Nanobody variants against small ribosomal subunit protein uS10c

The target is small ribosomal subunit protein uS10c: MENINKNKIRIKLKTYNYKLLKISCDSIITAAKITNTKIIGPIPIPTRRKIYCVLRSPHVDKDSREHFEIKIHTKLIDIHKPSAKTIDALMKLNIPAGVEVEVKL

The starting nanobody, numbered sequentially rather than by an antibody scheme: QVQLVESGGGLVQAGDSLRLSCAASGRAFLLLVRAWFRQAPGKEREFVAAIQMMRNSTYYADSVRGRFTISKDNAKNTVNLRMNSLKSEDTAIYYCAATTRISPYMARAEDFYDYWGQGTQVTVSS

Predicted starting complex, target first:
């Protein structure tokens, strides 16, 4: 049985820093384009927002609680029919610290 | 599927050097972090070293700092651990481990790694 879906690599990038996300996406896209590989993306994923309420002291009024918003930026890049040169180029990238990378099929 | 096979273990004398290799097969191009762990008799498995693909970063346990070097060979799809100045306390079964994720925080944790080899014995005699 031929694994047609396995000729696609989906790279998920997550970070709290949108600037690092852009740099990382550009690096991956450039590596794939140089090796003549078809790319779909970056596919925008809605930014996850997590809001935290923190009490500073047991004696602090609840109406004066601090609210922290954490934004998790996510983008997907699909690479179709990657060559051995494409894989080698991707593995030699230098993705900034603070960016999570996960590869899925 | 991903399979990891360790090789290069054996019996050596204290002060000697040894090189372990971990060959990956299957969809091994998906392995973004590769690591070595070891387990001495009667002890819990401990982290030795890790290398992150796509980030060119290496990490070492304090007990092996300066003596062991982790490296990669993309052409052969292998990760190597060069062990210099071996001591009797380095005697253990060495395991290769890998994952398809890169996280800034998790490289030392066993739970971070999804794929494990069967291990290779390293014995250091005095």
């Amino acid at each position: 049985m031929e694994n047609i879906n396995k000729n696609k690599i989906r790279i998920k990038l997550k970070t709290y820093n949108y600037k690092l996300l852009k740099i990382s996406c550009d690096s991956i896209i450039t590596a794939a384009k140089i090796t003549n590989t078809k790319i779909i993306g970056p596919i925008p994923i809605p930014t996850r927002r997590k809001i935290y309420c923190v009490l500073r002291s047991p004696h602090v009024d609840k109406d004066s609680r601090e609210h922290f918003e954490i934004k998790i930026h996510t983008k997907l890049i699909d690479i179709h029919k990657p060559s051995a040169k494409t894989i080698d180029a991707l593995m030699k990238l230098n993705i900034p610290a603070g960016v999570e990378v996960e590869v899925k099929l | 599927q991903v399979q990891l096979v360790e090789s290069g273990g054996g019996l050596v004398q204290a002060g000697d050097s040894l090189r372990l290799s971990c060959a990956a097969s299957g969809r091994a191009f998906l392995l973004l972090v590769r690591a070595w762990f070891r387990q001495a008799p009667g002890k819990e498995r401990e982290f030795v070293a890790a290398i992150q693909m796509m980030r060119n970063s290496t990490y070492y346990a304090d007990s092996v700092r300066g003596r062991f070097t982790i490296s990669k060979d993309n052409a052969k799809n292998t990760v190597n651990l060069r062990m210099n100045s071996l001591k009797s306390e380095d005697t253990a079964i060495y395991y290769c481990a890998a994952t398809t994720r890169i996280s800034p925080y998790m490289a030392r944790a066993e739970d971070f790694y999804d794929y494990w080899g069967q291990g290779t014995q390293v014995t250091v005699s005095s």

All structures and effects on binding described here come from computer predictions of the interface, not from measurements.

The first variant combines I102L and S103Y in the binder's CDR3 and is predicted to bind better than the starting design. L102 keeps the isoleucine's backbone hydrogen bond and packing with target strand residue V101. Y103 rests against target E100, which the serine hardly reached, while binder M54 and R55 lose some contacts. The ring's added surface may help, but the two replacements cannot be credited separately. This variant becomes the current lead.

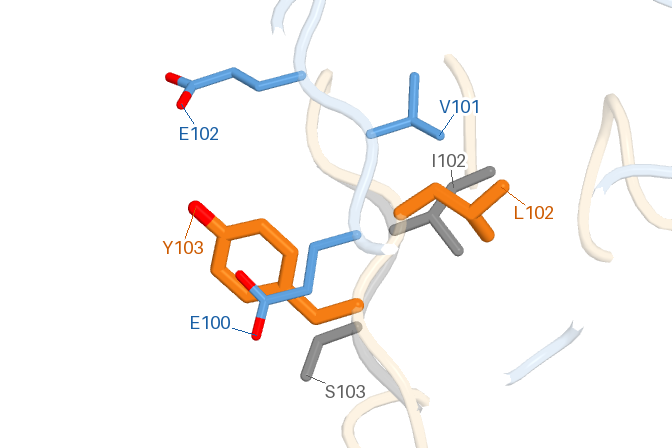
I102L and S103Y beside target E100, V101 and E102, with old side chains gray, new ones orange and target residues blue. In every panel, a dashed line is a polar contact in that particular model; the text counts only contacts that most of the models share.

F29S in CDR1 with P104D in CDR3 gives a better predicted binder than the current lead. Despite its size, S29 still touches target helix residue I87, and binder L30 now does too. At binder position 104, packing on target E100 gives way to a hydrogen bond with the backbone of target G98, which may help secure CDR3. Both replacements are carried forward.

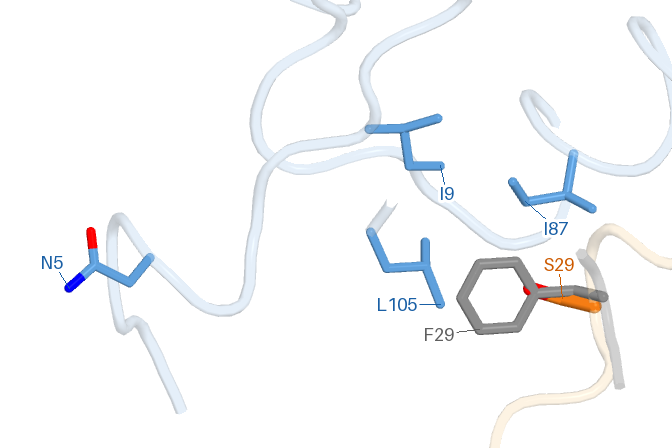
F29S with target N5, I9, I87 and L105.

With R101L in CDR3, the nanobody is predicted to bind worse. Arginine and leucine both lie against target E102, but leucine removes a positive charge beside this acidic residue. That could account for the loss, although no salt bridge is modelled there. The current lead keeps R101.

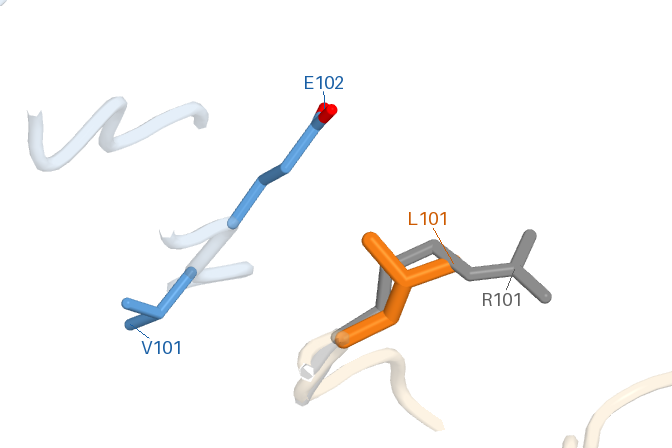
R101L next to target V101 and E102.

L102M leaves predicted binding about the same. The methionine preserves the backbone hydrogen bond and packing with target V101 and also reaches target I95. This nonpolar spot seems to accept either hydrophobic side chain without rewarding the extra reach, and L102 stays.

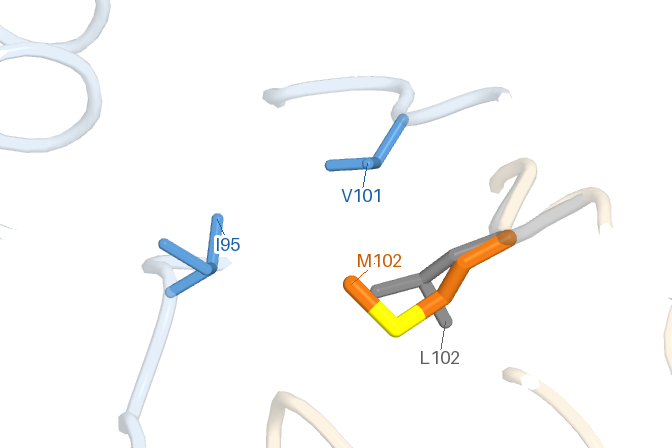
L102M with target I95 and V101.

The variant carrying M54F in CDR2 and D104Q in CDR3 is predicted to bind far worse. F54 packs more widely, adding target M91 and V101, but loses the backbone hydrogen bond to M91. Q104 keeps the bond to target G98 and adds packing that includes target Y16 and E100. A rigid ring may displace CDR2, or the aspartate's charge may matter. Neither replacement is kept.

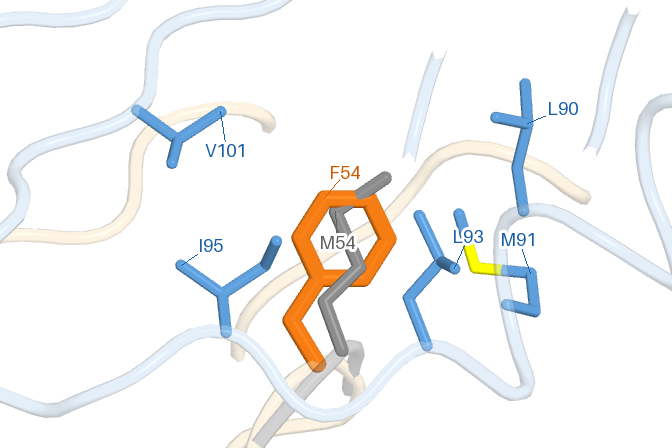
M54F among target L90, M91, L93, I95 and V101.

Pairing R27E in CDR1 with L102S makes a much poorer predicted binder. Binder residue 27 reverses its charge and moves from target L105 to target K6. S102 retains the backbone hydrogen bond with target V101 but no longer packs against it. Uncovering that nonpolar side chain is a plausible cost, though R27E may contribute, and the pair is dropped.

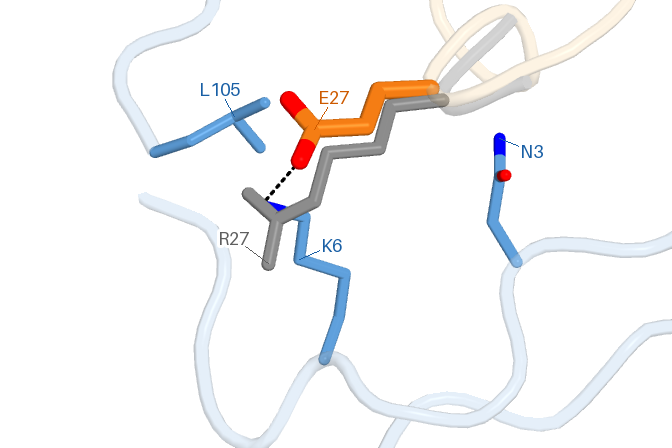
R27E with target N3, K6 and L105.

L31I in CDR1 and T100L in CDR3 together make no appreciable difference to predicted binding. Binder residue 31 only grazes target M91 in either form. L100, like the threonine, forms a backbone hydrogen bond with target V103 and adds no packing. Neither new side chain appears to find more of the target to cover, and the current lead stands.

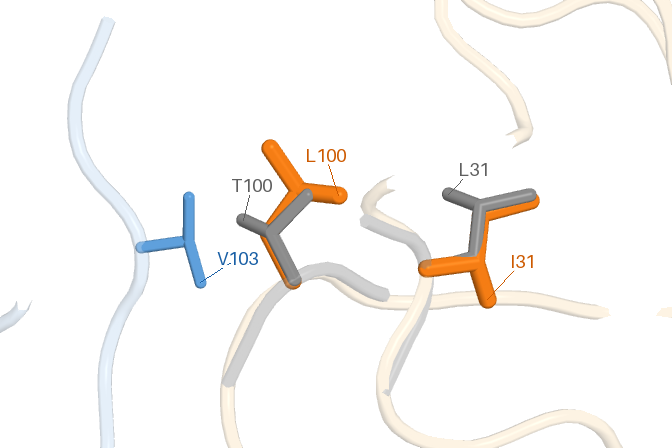
T100L and L31I, shown with target V103.

R55M in CDR2 is predicted to bind far worse. In the current lead, R55 hydrogen bonds to the backbone of target loop residues I95 and V99 and lies against target A97. The variant cannot be placed reliably on the target, so its contacts are unknown. A methionine side chain cannot donate hydrogen bonds to backbone carbonyls as arginine can, which probably explains the loss. R55 is retained.

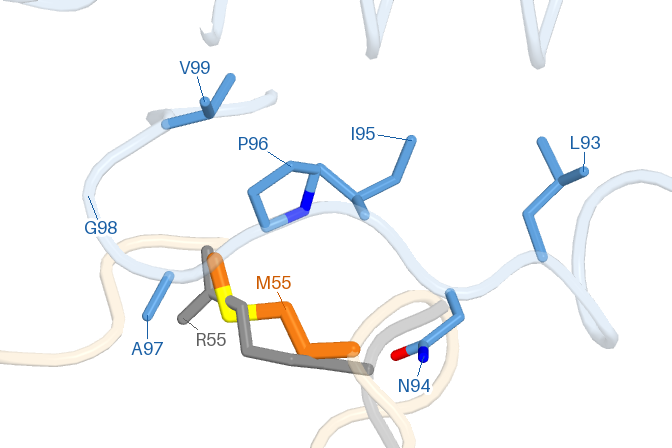
R55M beside the target loop from L93 to V99.

Combining L30D in CDR1 with Y103Q yields a far poorer predicted binder. Beforehand, L30 sits among target I9, I87, M91 and V103, and Y103 packs on target E100 and hydrogen bonds to target E102. Afterwards, the modelled complex is too uncertain to read. Putting a charge into that hydrophobic patch is likely costly, but losing the tyrosine may also count. Both replacements are discarded.

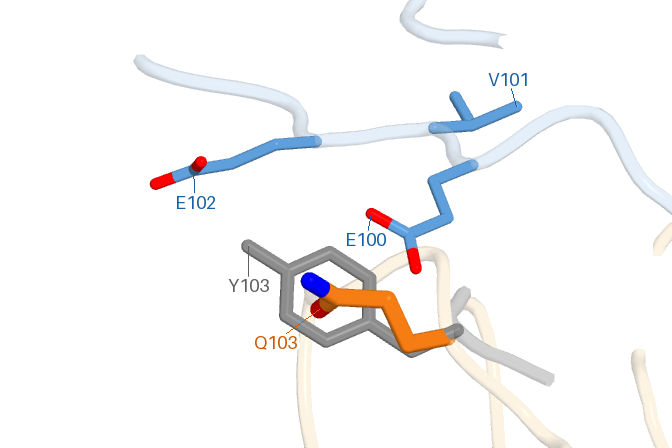
Y103Q laid onto the earlier design's pose, with target E100, V101 and E102.

T100Y in CDR3 is predicted to bind better. The backbone hydrogen bond with target V103 remains, and the ring now packs against target V103 and L105. Tyrosine seems to cover nonpolar surface that neither threonine nor the earlier leucine engaged. In CDR2, binder M54 regains packing on target M91, and binder N56 gains a hydrogen bond to the backbone of target L93. The variant takes over as the current lead.

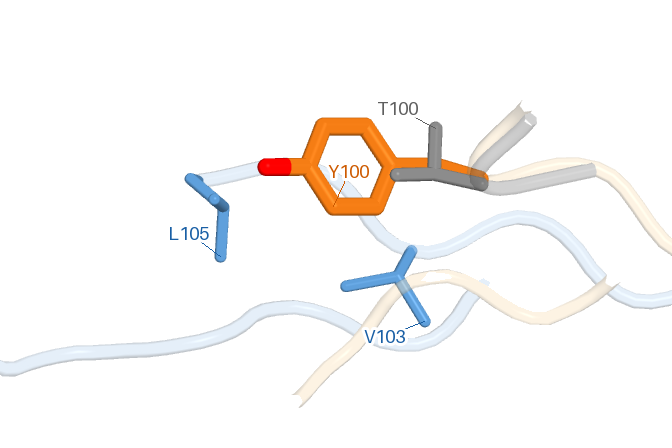
T100Y with target V103 and L105.

Predicted binding is essentially unchanged by Q52E in CDR2. Neither glutamine nor glutamate touches the target consistently, so the new charge has no evident partner. Binder R55 loses its hydrogen bond to target I95 at no apparent cost. The current lead keeps Q52.

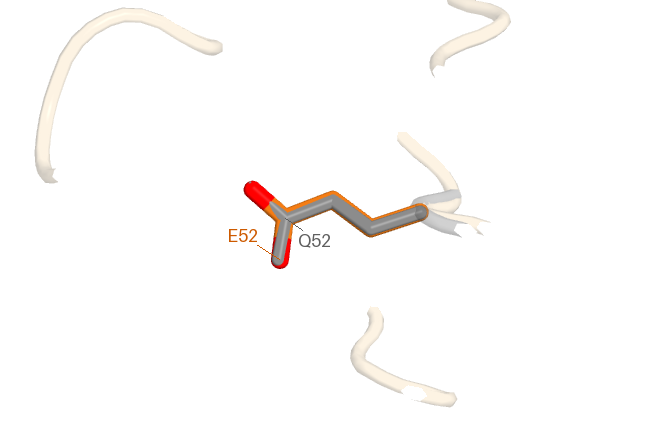
Q52E, with no target residue near enough to draw.

S57A, also in CDR2, is predicted to bind about as well as the current lead. The position makes no lasting contact with the target before or after, which suggests the serine hydroxyl contributes little to the interface. The replacement is not adopted.

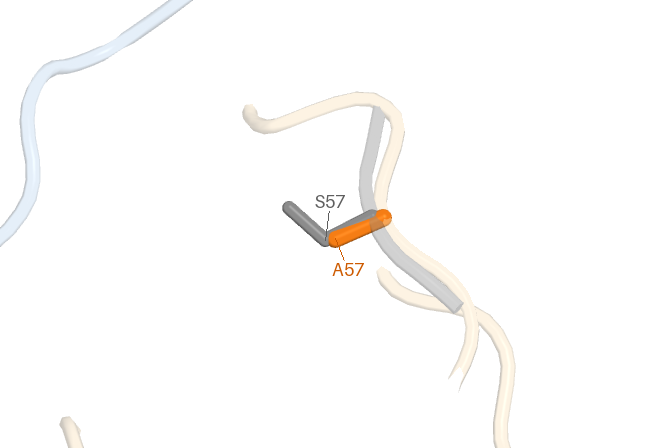
S57A, with no target residue within drawing range.

L30F with N56L comes out level with the current lead in predicted binding. F30 keeps the leucine's contacts with target I9, I87 and V103 and extends to target P82 and M91. L56 trades the hydrogen bond to target L93 for packing on target K92. The hydrophobic patch appears to have room for a ring, though a gain at one site could mask a loss at the other. Neither is carried forward.

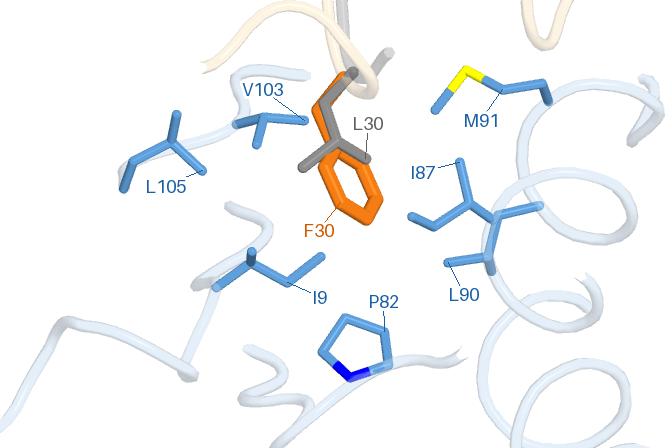
L30F among target I9, P82, I87, L90, M91, V103 and L105.

A109D in CDR3 is predicted to bind neither better nor worse. Alanine and aspartate both lack a stable contact with the target, so the charge probably lies too far from the interface to matter. The current lead is unchanged.

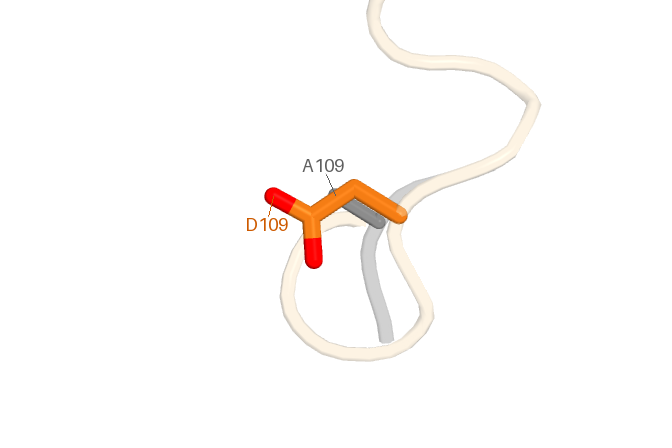
A109D, with no target residue close enough to show.

Together, R55T and D104N are predicted to bind much worse. The short T55 only brushes target N94, giving up the arginine's hydrogen bonds to the backbone of target I95, P96 and V99. N104 loses the bond to target G98, and binder M54 loses its backbone bonds to target M91 and I95. The hold on the whole target loop seems to loosen. R55M suggests that losing arginine could suffice, but D104N's share is unknown. The pair is set aside.

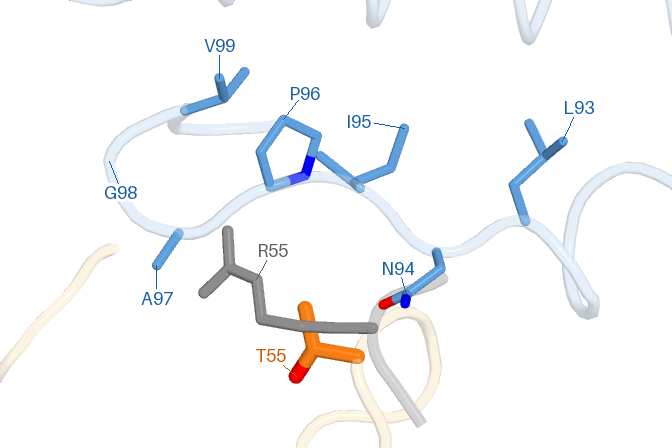
R55T alongside target residues L93 through V99.

R55L alone gives a poorer predicted binder. Leucine skims the target loop from L93 to A97 without the arginine's hydrogen bonds, and binder D104 loses its bond to target G98. As with methionine, nonpolar bulk appears to be no substitute for a long hydrogen bond donor, so R55 stays.

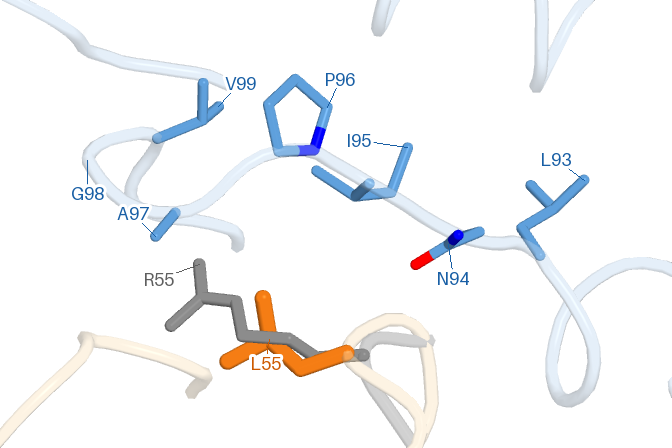
R55L and the target loop spanning L93 to V99.

A variant with S29L and L102K is a much poorer predicted binder. L29 packs on target L105, whereas the serine lightly touched target I87 and M91. K102 keeps its contacts with target V101, reaches target I95 and hydrogen bonds to the backbone of target V99. However, binder L32 and M54 both lose contacts with target M91. A charge in these nonpolar surroundings may unsettle its neighbours, though S29L could also be responsible. Neither replacement is kept.

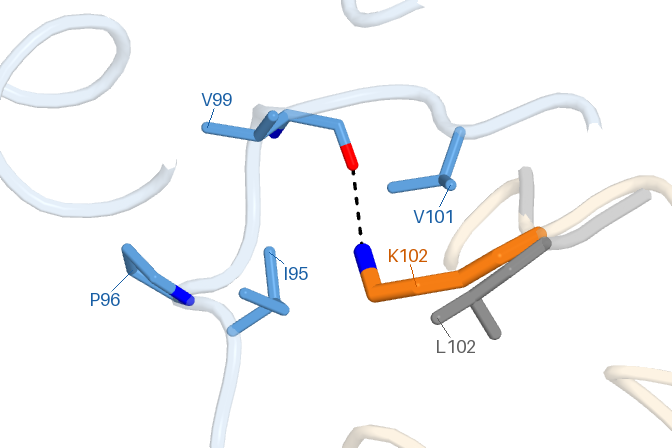
L102K with target I95, P96, V99 and V101.

Y100N is predicted to bind worse than the current lead. Asparagine keeps the backbone pairing with target V103 and adds a hydrogen bond to that residue's backbone, but the ring's packing on target V103 and L105 disappears. Binder M54 also loses its hold on target M91. This supports the inference that covering nonpolar surface matters more here than extra polar bonding, and Y100 remains.

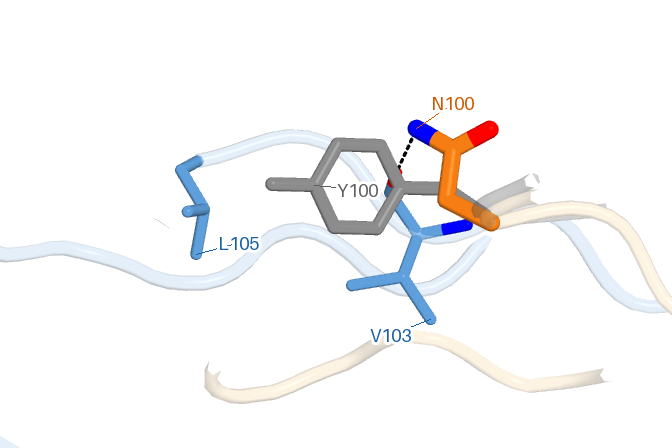
Y100N beside target V103 and L105.

With Q52D and Y103R, predicted binding stays about where it is. Binder residue 52 still has no steady partner, while R103 packs on target E100 as tyrosine did and adds a salt bridge to it. Binder M53 and M54 lose some contacts with target L90 and M91, which may offset any benefit of the charge pair. The variant is not taken forward.

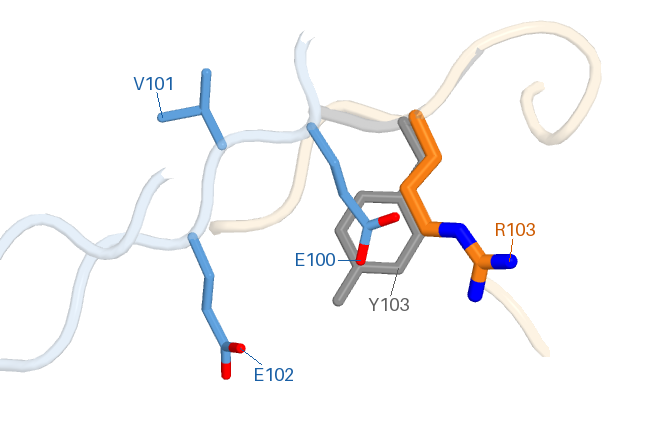
Y103R with target E100, V101 and E102.

The best design overall is the lead that emerges with T100Y, carrying F29S, T100Y, I102L, S103Y and P104D. It is predicted to bind far better than the starting nanobody, and its interface is modelled with confidence.

Its sequence is: QVQLVESGGGLVQAGDSLRLSCAASGRASLLLVRAWFRQAPGKEREFVAAIQMMRNSTYYADSVRGRFTISKDNAKNTVNLRMNSLKSEDTAIYYCAATYRLYDYMARAEDFYDYWGQGTQVTVSS

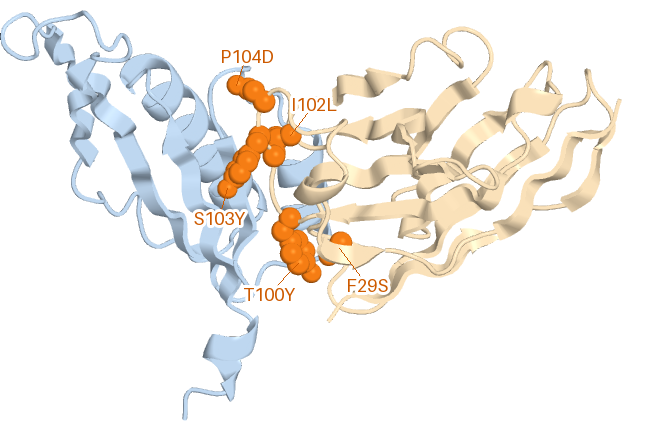
The whole final complex, with the target pale blue, the binder pale orange and side chains that differ from the start as orange spheres.

Against this target, the predictions favor a CDR3 whose positions 100 and 102 pair through the backbone with target V103 and V101 and also cover their side chains. That means tyrosine at binder position 100 and a hydrophobe such as leucine or methionine at 102. The alternating binder positions face target E102 and E100: arginine is preferred to leucine at 101, and tyrosine or arginine appears to suit 103. Along the target's helix and loop from L90 to V99, the favored designs keep binder M54 for packing and backbone bonds, D104 for its bond to target G98 and, most clearly, R55 for bonding to the loop backbone. Binder L30 and L32 cover the hydrophobic patch around target I87, M91 and V103, with phenylalanine apparently tolerated at 30.

The predictions argue against replacing binder R55, putting leucine at 101 or trading Y100 for a small polar residue. On the weaker evidence of paired replacements, they also disfavor a charge at 30, a polar or charged side chain at 102, a ring at 54 and an amide at 104. Binder positions 52, 57 and 109 offer no predicted gain in the forms tried, and added contacts are a poor guide when existing backbone bonds are lost along the way.